# Designing a nanobody against Immunity protein 7

The target is Immunity protein 7 from Ruminococcus: MVELHGWLTICESYGDEDELTDDEHKSIQNNINQIISKQNCGVTLSYKNGVAYLSVLHCSNHRTEEVDEIIGVFCDAAKAANGSYGIIYMRDDEDKEYFSEFQVFVFKHGECSKVRDKMLSPCIPVIEADIYNKNIQKEE

The starting nanobody, numbered sequentially rather than by an antibody scheme, is: EVQLVESGGGLVQPGRSLTLSCAASGFTFDFYTMGWYRQAPGKQRELVAAIENSDPEYADSVKGRFTISRDNAKNSIYLQMNSLRPEDTALYYCAAGDIGKPVEYWGQGTQVTVSS

Here is the predicted structure of the unmutated complex.
Amino acid sequence: MVELHGWLTICESYGDEDELTDDEHKSIQNNINQIISKQNCGVTLSYKNGVAYLSVLHCSNHRTEEVDEIIGVFCDAAKAANGSYGIIYMRDDEDKEYFSEFQVFVFKHGECSKVRDKMLSPCIPVIEADIYNKNIQKEE
Amino acid sequence: EVQLVESGGGLVQPGRSLTLSCAASGFTFDFYTMGWYRQAPGKQRELVAAIENSDPEYADSVKGRFTISRDNAKNSIYLQMNSLRPEDTALYYCAAGDIGKPVEYWGQGTQVTVSS
């Protein structure tokens, strides 16, 4: 089973956004709209309190090309609006190396990266497995 | 289709410098650990340098002499090899693996020969 949970806060620049012209703002907005209009992988664009967000909740039985498309949409949006920031958490329980932990995709500063999530108990299957193994060993 | 294409190998004299390049396609380059491996005749392939995100790692034998870098906009990595020695003679391979995973993809290799 593959789960993707993610969001991206869209911000057109992270530096001197007050120095962007109206034309530059429109160009970035048009790029974002084109990225979203061309995808068919379940990424949602929404507005909250005047701020644009991408969000995704994806679940499938197996990893497919759609997973890469979703991550690609977030990466393309982050590069187009380089003040944007966000995270995708992915669980793939068929992954040989990561079947028991989340893979984390980080989007910031116009860049995309992947890091390991070793830290969070409620979201890390490895911690649950450790608790289960300890309880089995201590049952007596 | 995944492709890793090395270039920049050649014959150089000891003490000279050489830069290897690797152009990648067919995968999301930004999310991969990229690296250089080398294999001398009759020896096992060994890691030379790797770069995960922006964090380089080097074999002890090349620390201070070699520098790995990456350019995600060009889907490329580079190996700057300074102060070359005869023992650096090998076929150099570009390699790619998902973060925290073994190498999945190999290039065809580029020959580096350090000889008087």

Every structure and effect here comes from computed models and comparisons between them, not from measurement.

## CDR1 and the target's strands

Q: With the starting nanobody as our baseline, consider F31Y. The binder's Phe31, in CDR1, nestles against target Ile71 on a helix and Phe105, Cys112, Ser113 and Lys114 on the strands. Briefly, what does this do to binding?

A: It is predicted to impair it. The design has no reliable placement on the target, so its new contacts are unknown. Tyrosine adds only a hydroxyl, which suggests that this largely nonpolar site lacks either the room or a hydrogen-bond partner for one.

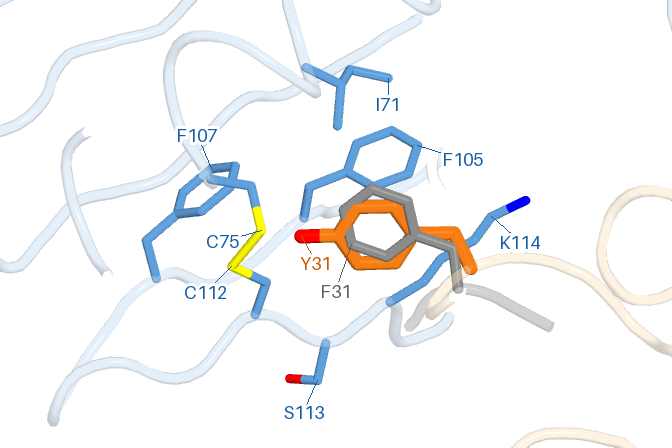
F31Y, with the old side chain in gray, the new one in orange, and target residues including Ile71, Phe105 and Cys112 in blue. These views use one predicted model apiece and draw its polar contacts as dashes; the description keeps to bonds found in a majority of the models.

## CDR3 and its charged neighbours

Q: The binder's Pro102, in CDR3, only grazes target Glu97. How does P102I look for binding?

A: Poor; predicted binding deteriorates, and no dependable bound arrangement emerges. Such a faint contact hardly explains the loss. Proline restricts the backbone, so it may help hold CDR3 in shape.

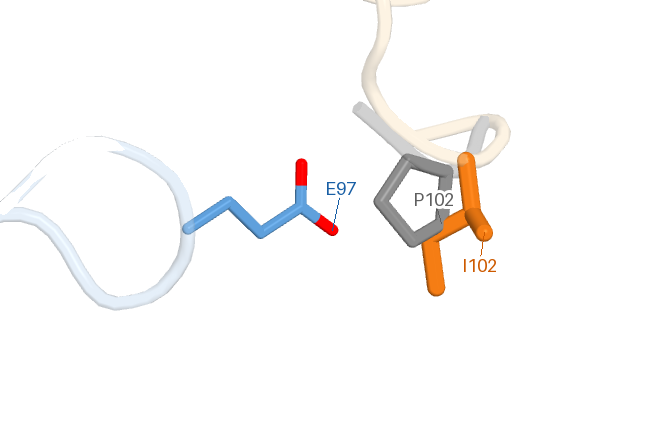
P102I beside target Glu97.

Q: Say we put D98Y into CDR3, where the binder's Asp98 forms a salt bridge with target Lys114. Gain, loss, or no real change?

A: A predicted loss, with the binder's position left uncertain. Tyrosine is bulky and neutral, so the likely cost is the negative charge that pairs with the lysine.

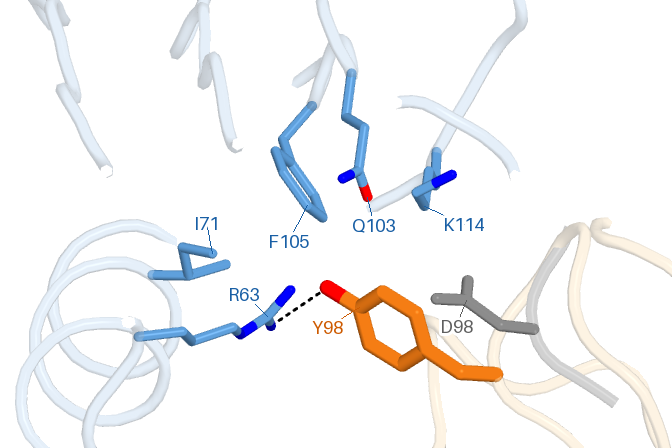
D98Y with target Lys114, Phe105 and Ile71 among the surrounding residues.

Q: The binder's Lys101 makes a salt bridge with Asp95 and lies against Glu97 and Tyr98, all in a target loop. What is the verdict on K101Y?

A: Detrimental, by prediction. The modelled complex is too uncertain to show what the tyrosine touches. A flexible, positive side chain probably suits this acidic loop better than an uncharged ring does.

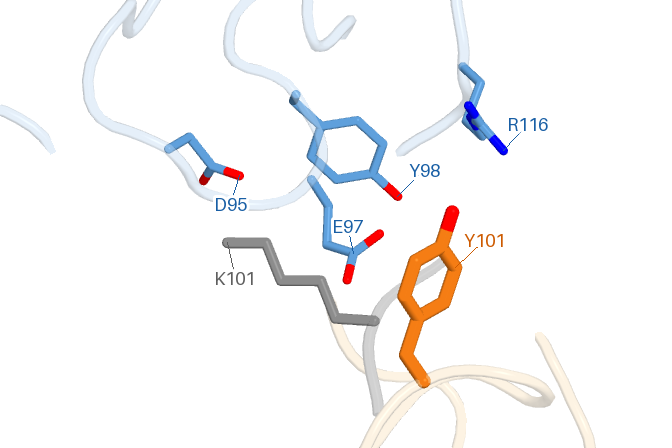
K101Y laid onto the baseline's pose, near target Asp95, Glu97 and Tyr98.

Q: Return to the binder's Pro102 and its glancing contact with target Glu97. How does P102Y compare with the baseline?

A: It is expected to underperform, and it settles into no convincing pose. A branched side chain and an aromatic one both do worse here, which fits the idea that proline matters through loop shape.

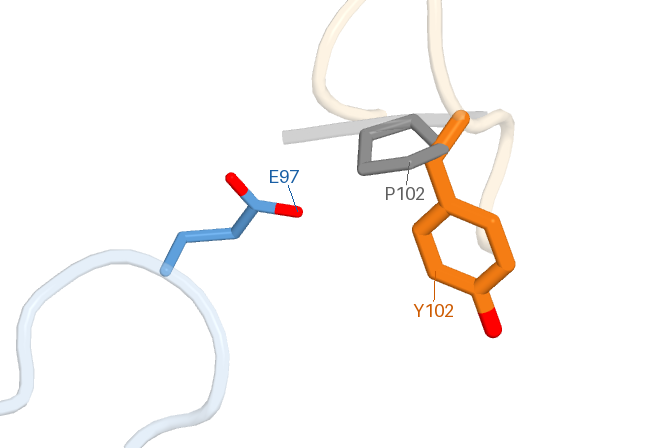
P102Y superimposed on the baseline's pose, next to target Glu97.

## CDR2, CDR3 and the backbone contacts

Q: In CDR2, the binder's Asn53 hydrogen-bonds to the backbone of target Lys114. What is the effect of N53S on affinity?

A: Predicted affinity decreases, and the serine's contacts cannot be trusted. Serine can form hydrogen bonds too, but it is shorter and may not reach the strand as the amide does.

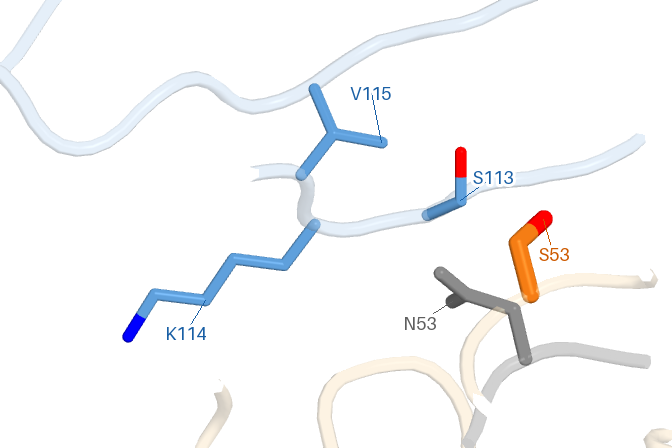
N53S alongside target Ser113, Lys114 and Val115.

Q: The binder's Gly100, in CDR3, uses its backbone to hydrogen-bond with target Tyr98. In brief, what does G100Y do to binding?

A: It impairs it in the prediction, leaving no clear docking position. A broad, rigid ring close to the backbone may be hard to fit between CDR3 and the target.

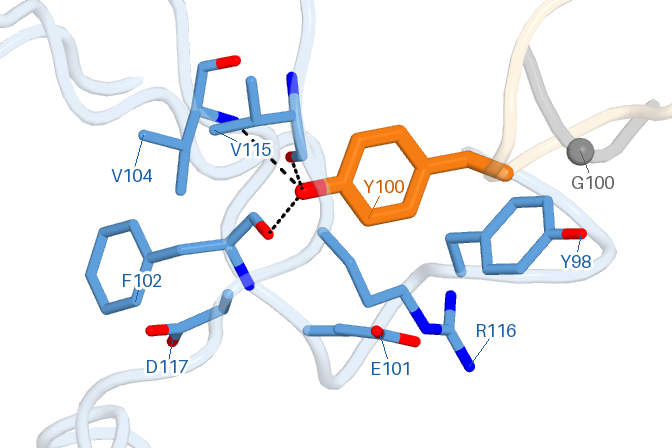
G100Y amid target residues including Tyr98, Glu101 and Arg116.

Q: The binder's Gly97, at the start of CDR3, has no consistent contact with the target. How does G97K look?

A: Promising: predicted binding improves, and this design becomes the baseline. Lys97 makes no consistent contact either. Elsewhere, binder Asp30 now rests against target Cys112 and binder Ile99 against target Arg116, while binder Gly100 loses its backbone hydrogen bond to target Tyr98. The benefit seems indirect, perhaps because replacing a flexible glycine changes how the loop sits.

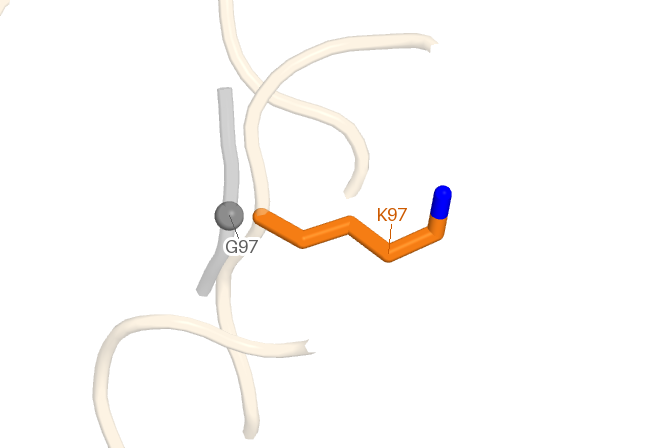
G97K, with no target residue close enough to be drawn.

Q: In this new baseline, the binder's Asn53 only brushes target Ser113, Lys114 and Val115. Say we introduce N53G. Gain, loss, or no real change?

A: A computed loss, without a well-defined complex. Both replacements that shorten Asn53 do worse, so its reach toward the strand may count even when the contact looks light. Glycine could also loosen CDR2.

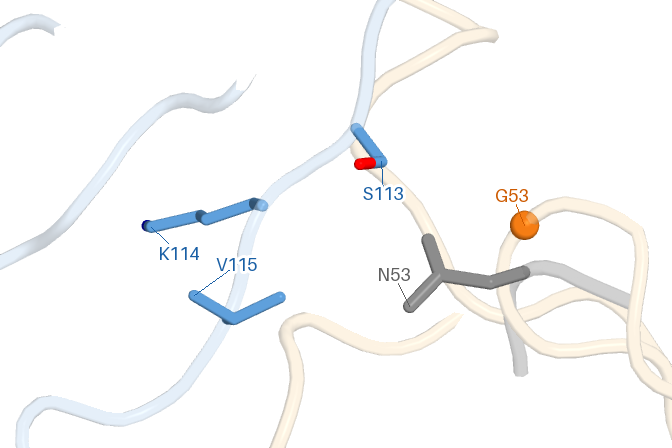
N53G opposite target Ser113, Lys114 and Val115.

## Side-chain packing in CDR3 and CDR1

Q: The binder's Ile99 lies against target Lys114 and Arg116, and its backbone hydrogen-bonds to target Tyr98. What is the verdict on I99W?

A: Strongly detrimental in the prediction, and where the binder sits becomes unclear. Lysine and arginine have hydrocarbon stems that a compact nonpolar side chain can lean on. Tryptophan is probably too large to fit among them as isoleucine does.

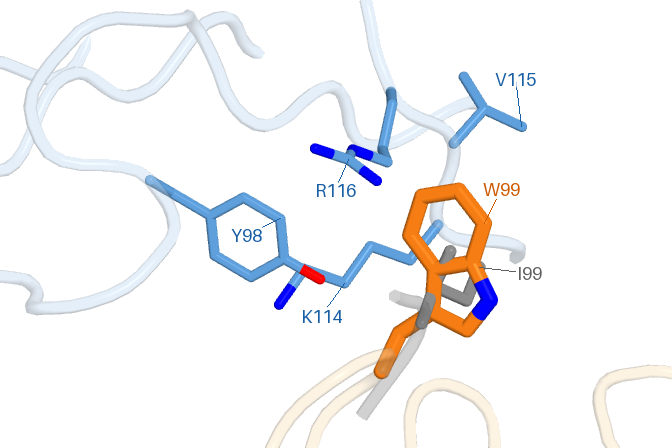
I99W with target Tyr98, Lys114, Val115 and Arg116.

Q: The binder's Gly100 now makes only slight contact with target Glu97 and Tyr98. How does G100F fare against the baseline?

A: It is predicted to fall short, with no trustworthy pose to inspect. Phenylalanine does worse here just as tyrosine does, which points to the shared ring, rather than the hydroxyl, as the likely difficulty.

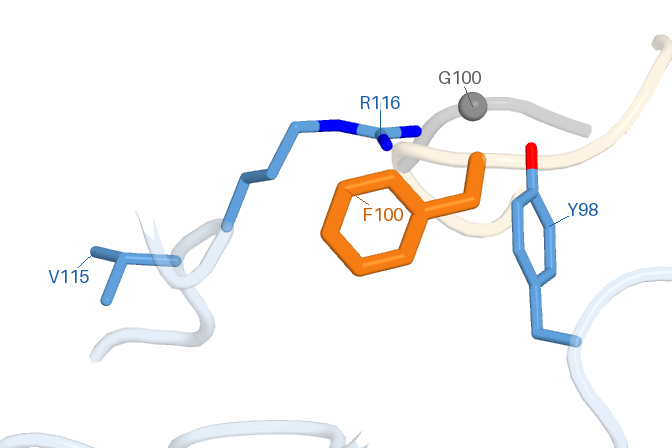
G100F near target Tyr98, Val115 and Arg116.

Q: Back in CDR1, the binder's Phe31 still sits against target Ile71, Phe105 and the stretch from Cys112 to Lys114. What effect does F31K have on affinity?

A: Predicted affinity drops sharply, and the binder cannot be placed with confidence. Lysine removes the ring and would put a charge on a mostly hydrophobic surface, where shedding water is costly. Together with F31Y, this suggests that the site prefers a wholly nonpolar side chain.

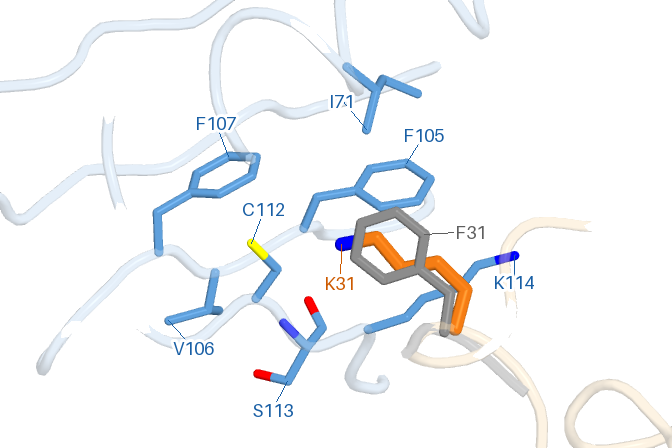
F31K overlaid on the baseline's pose, among target residues including Ile71, Phe105, Phe107 and Cys112.

## CDR1 and the target's helix

Q: The binder's Thr28, in CDR1, keeps no regular contact with the target. Briefly, what does T28R do to binding?

A: It is predicted to improve it, and T28R joins G97K in the baseline. The binder shifts on the target, with Arg28 lying against Gly72 and Cys75 of the target's helix and forming a salt bridge with its Asp76. Arginine's length and charge plausibly engage an acidic residue beyond threonine's reach.

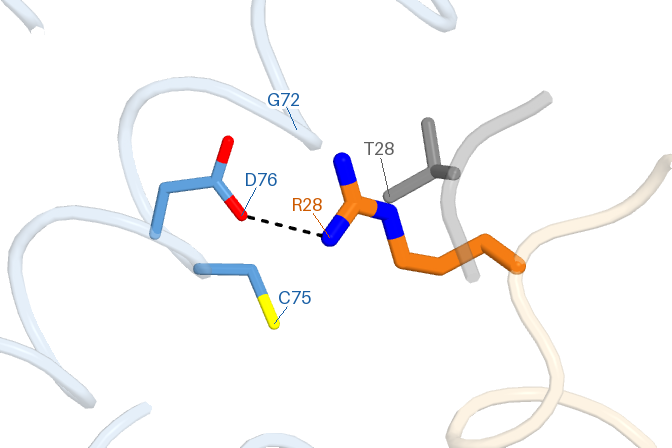
T28R beside target Gly72, Cys75 and Asp76.

## CDR3 and the target's loops

Q: The binder's Gly100 still just skims target Glu97 and Tyr98. How does G100M look for binding?

A: Very promising: predicted binding improves greatly, and the replacement is carried into the baseline. Met100 packs against target Tyr98 and Arg116, and the pose moves again. Binder Asp98 gains a hydrogen bond and packing with target Tyr98. Binder Ile99 picks up target Val115 but gives up its backbone hydrogen bond to that tyrosine.

Unbranched and flexible, methionine can probably bend into a space that the rigid rings fit poorly. Those rings are tested on earlier baselines, though, so the comparison is imperfect.

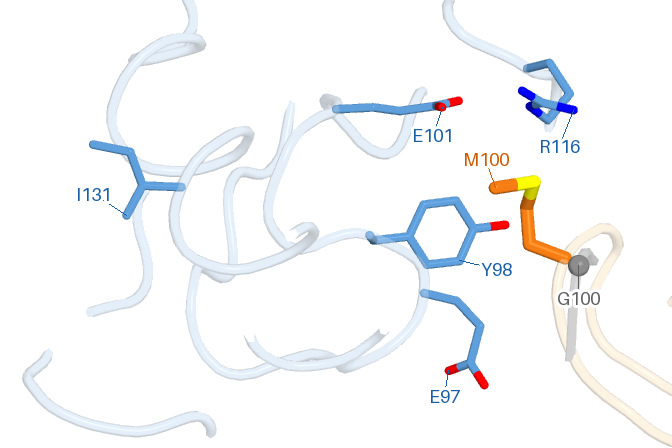
G100M with target residues including Glu97, Tyr98, Glu101 and Arg116.

Q: Say we make M100K, replacing the methionine that now rests on target Tyr98 and Arg116. Gain, loss, or no real change?

A: No real change in predicted binding, so Met100 stays. Lys100 still lies against target Tyr98, hydrogen-bonds to the backbone of target Glu97, and meets target Glu101 through packing and a salt bridge. Binder Glu52 also gains a salt bridge with target Arg116. The new polar contacts may only offset the cost of stripping water from the charges and the loss of methionine's packing with Arg116.

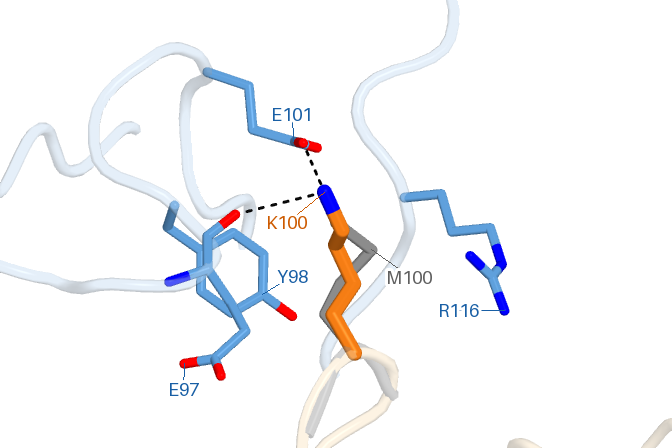
M100K among target Glu97, Tyr98, Glu101 and Arg116.

Q: The binder's Ile99 now leans on target Lys114, Val115 and Arg116. What is the verdict on I99E?

A: Detrimental, as computed, so Ile99 stays. Glu99 loses that packing and merely grazes target Tyr98, although binder Met100 gains a contact with target Glu97. No salt bridge forms with either positive neighbour, which suggests that this position uses their hydrocarbon stems more than their charges.

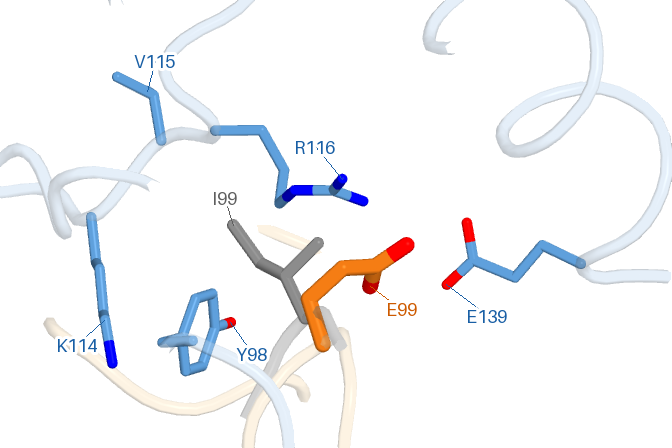
I99E with target residues including Tyr98, Lys114, Val115 and Arg116.

## The whole interface

The best design carries T28R+G97K+G100M. It is predicted to bind far better than the starting nanobody, and its interface is modelled with confidence.

Its sequence is: EVQLVESGGGLVQPGRSLTLSCAASGFRFDFYTMGWYRQAPGKQRELVAAIENSDPEYADSVKGRFTISRDNAKNSIYLQMNSLRPEDTALYYCAAKDIMKPVEYWGQGTQVTVSS

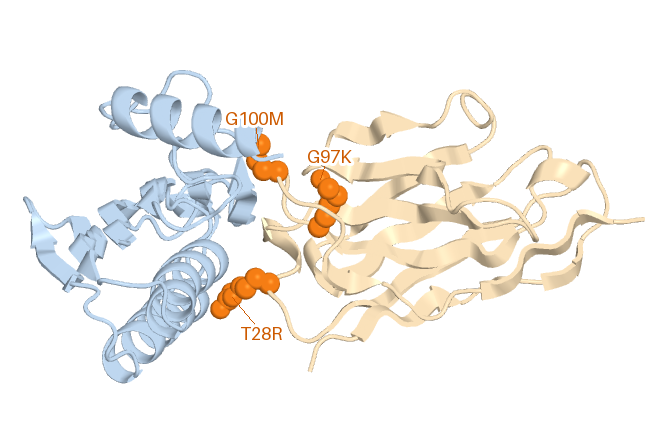
The final complex, with the target in pale blue, the binder in pale orange, and the side chains changed by T28R+G97K+G100M as orange spheres.

In CDR1, the predictions favor phenylalanine at binder position 31, covering the hydrophobic patch around target Ile71, Cys75, Phe105 and Cys112. Beside it they favor charges that complement the helix: binder Arg28 for target Asp76, and binder Asp30 for target Lys79, although Asp30 itself is never varied. In CDR2, they favor Asn53, whose amide reaches the backbone of target Lys114.

In CDR3, they favor an acid at position 98 for target Lys114, a compact hydrophobic side chain at 99, and a positive charge at 101 for target Asp95. Position 100 does best with a long, flexible side chain against target Tyr98, with methionine and lysine about equal. The binder's Lys97 and Pro102 appear to help indirectly, perhaps by shaping the loop.

The predictions argue against adding polarity at binder position 31, shortening the side chain at 53, putting an acid at 99, or giving up the proline at 102. They also discourage aromatic rings from 98 through 102, where every one tried lowers predicted binding.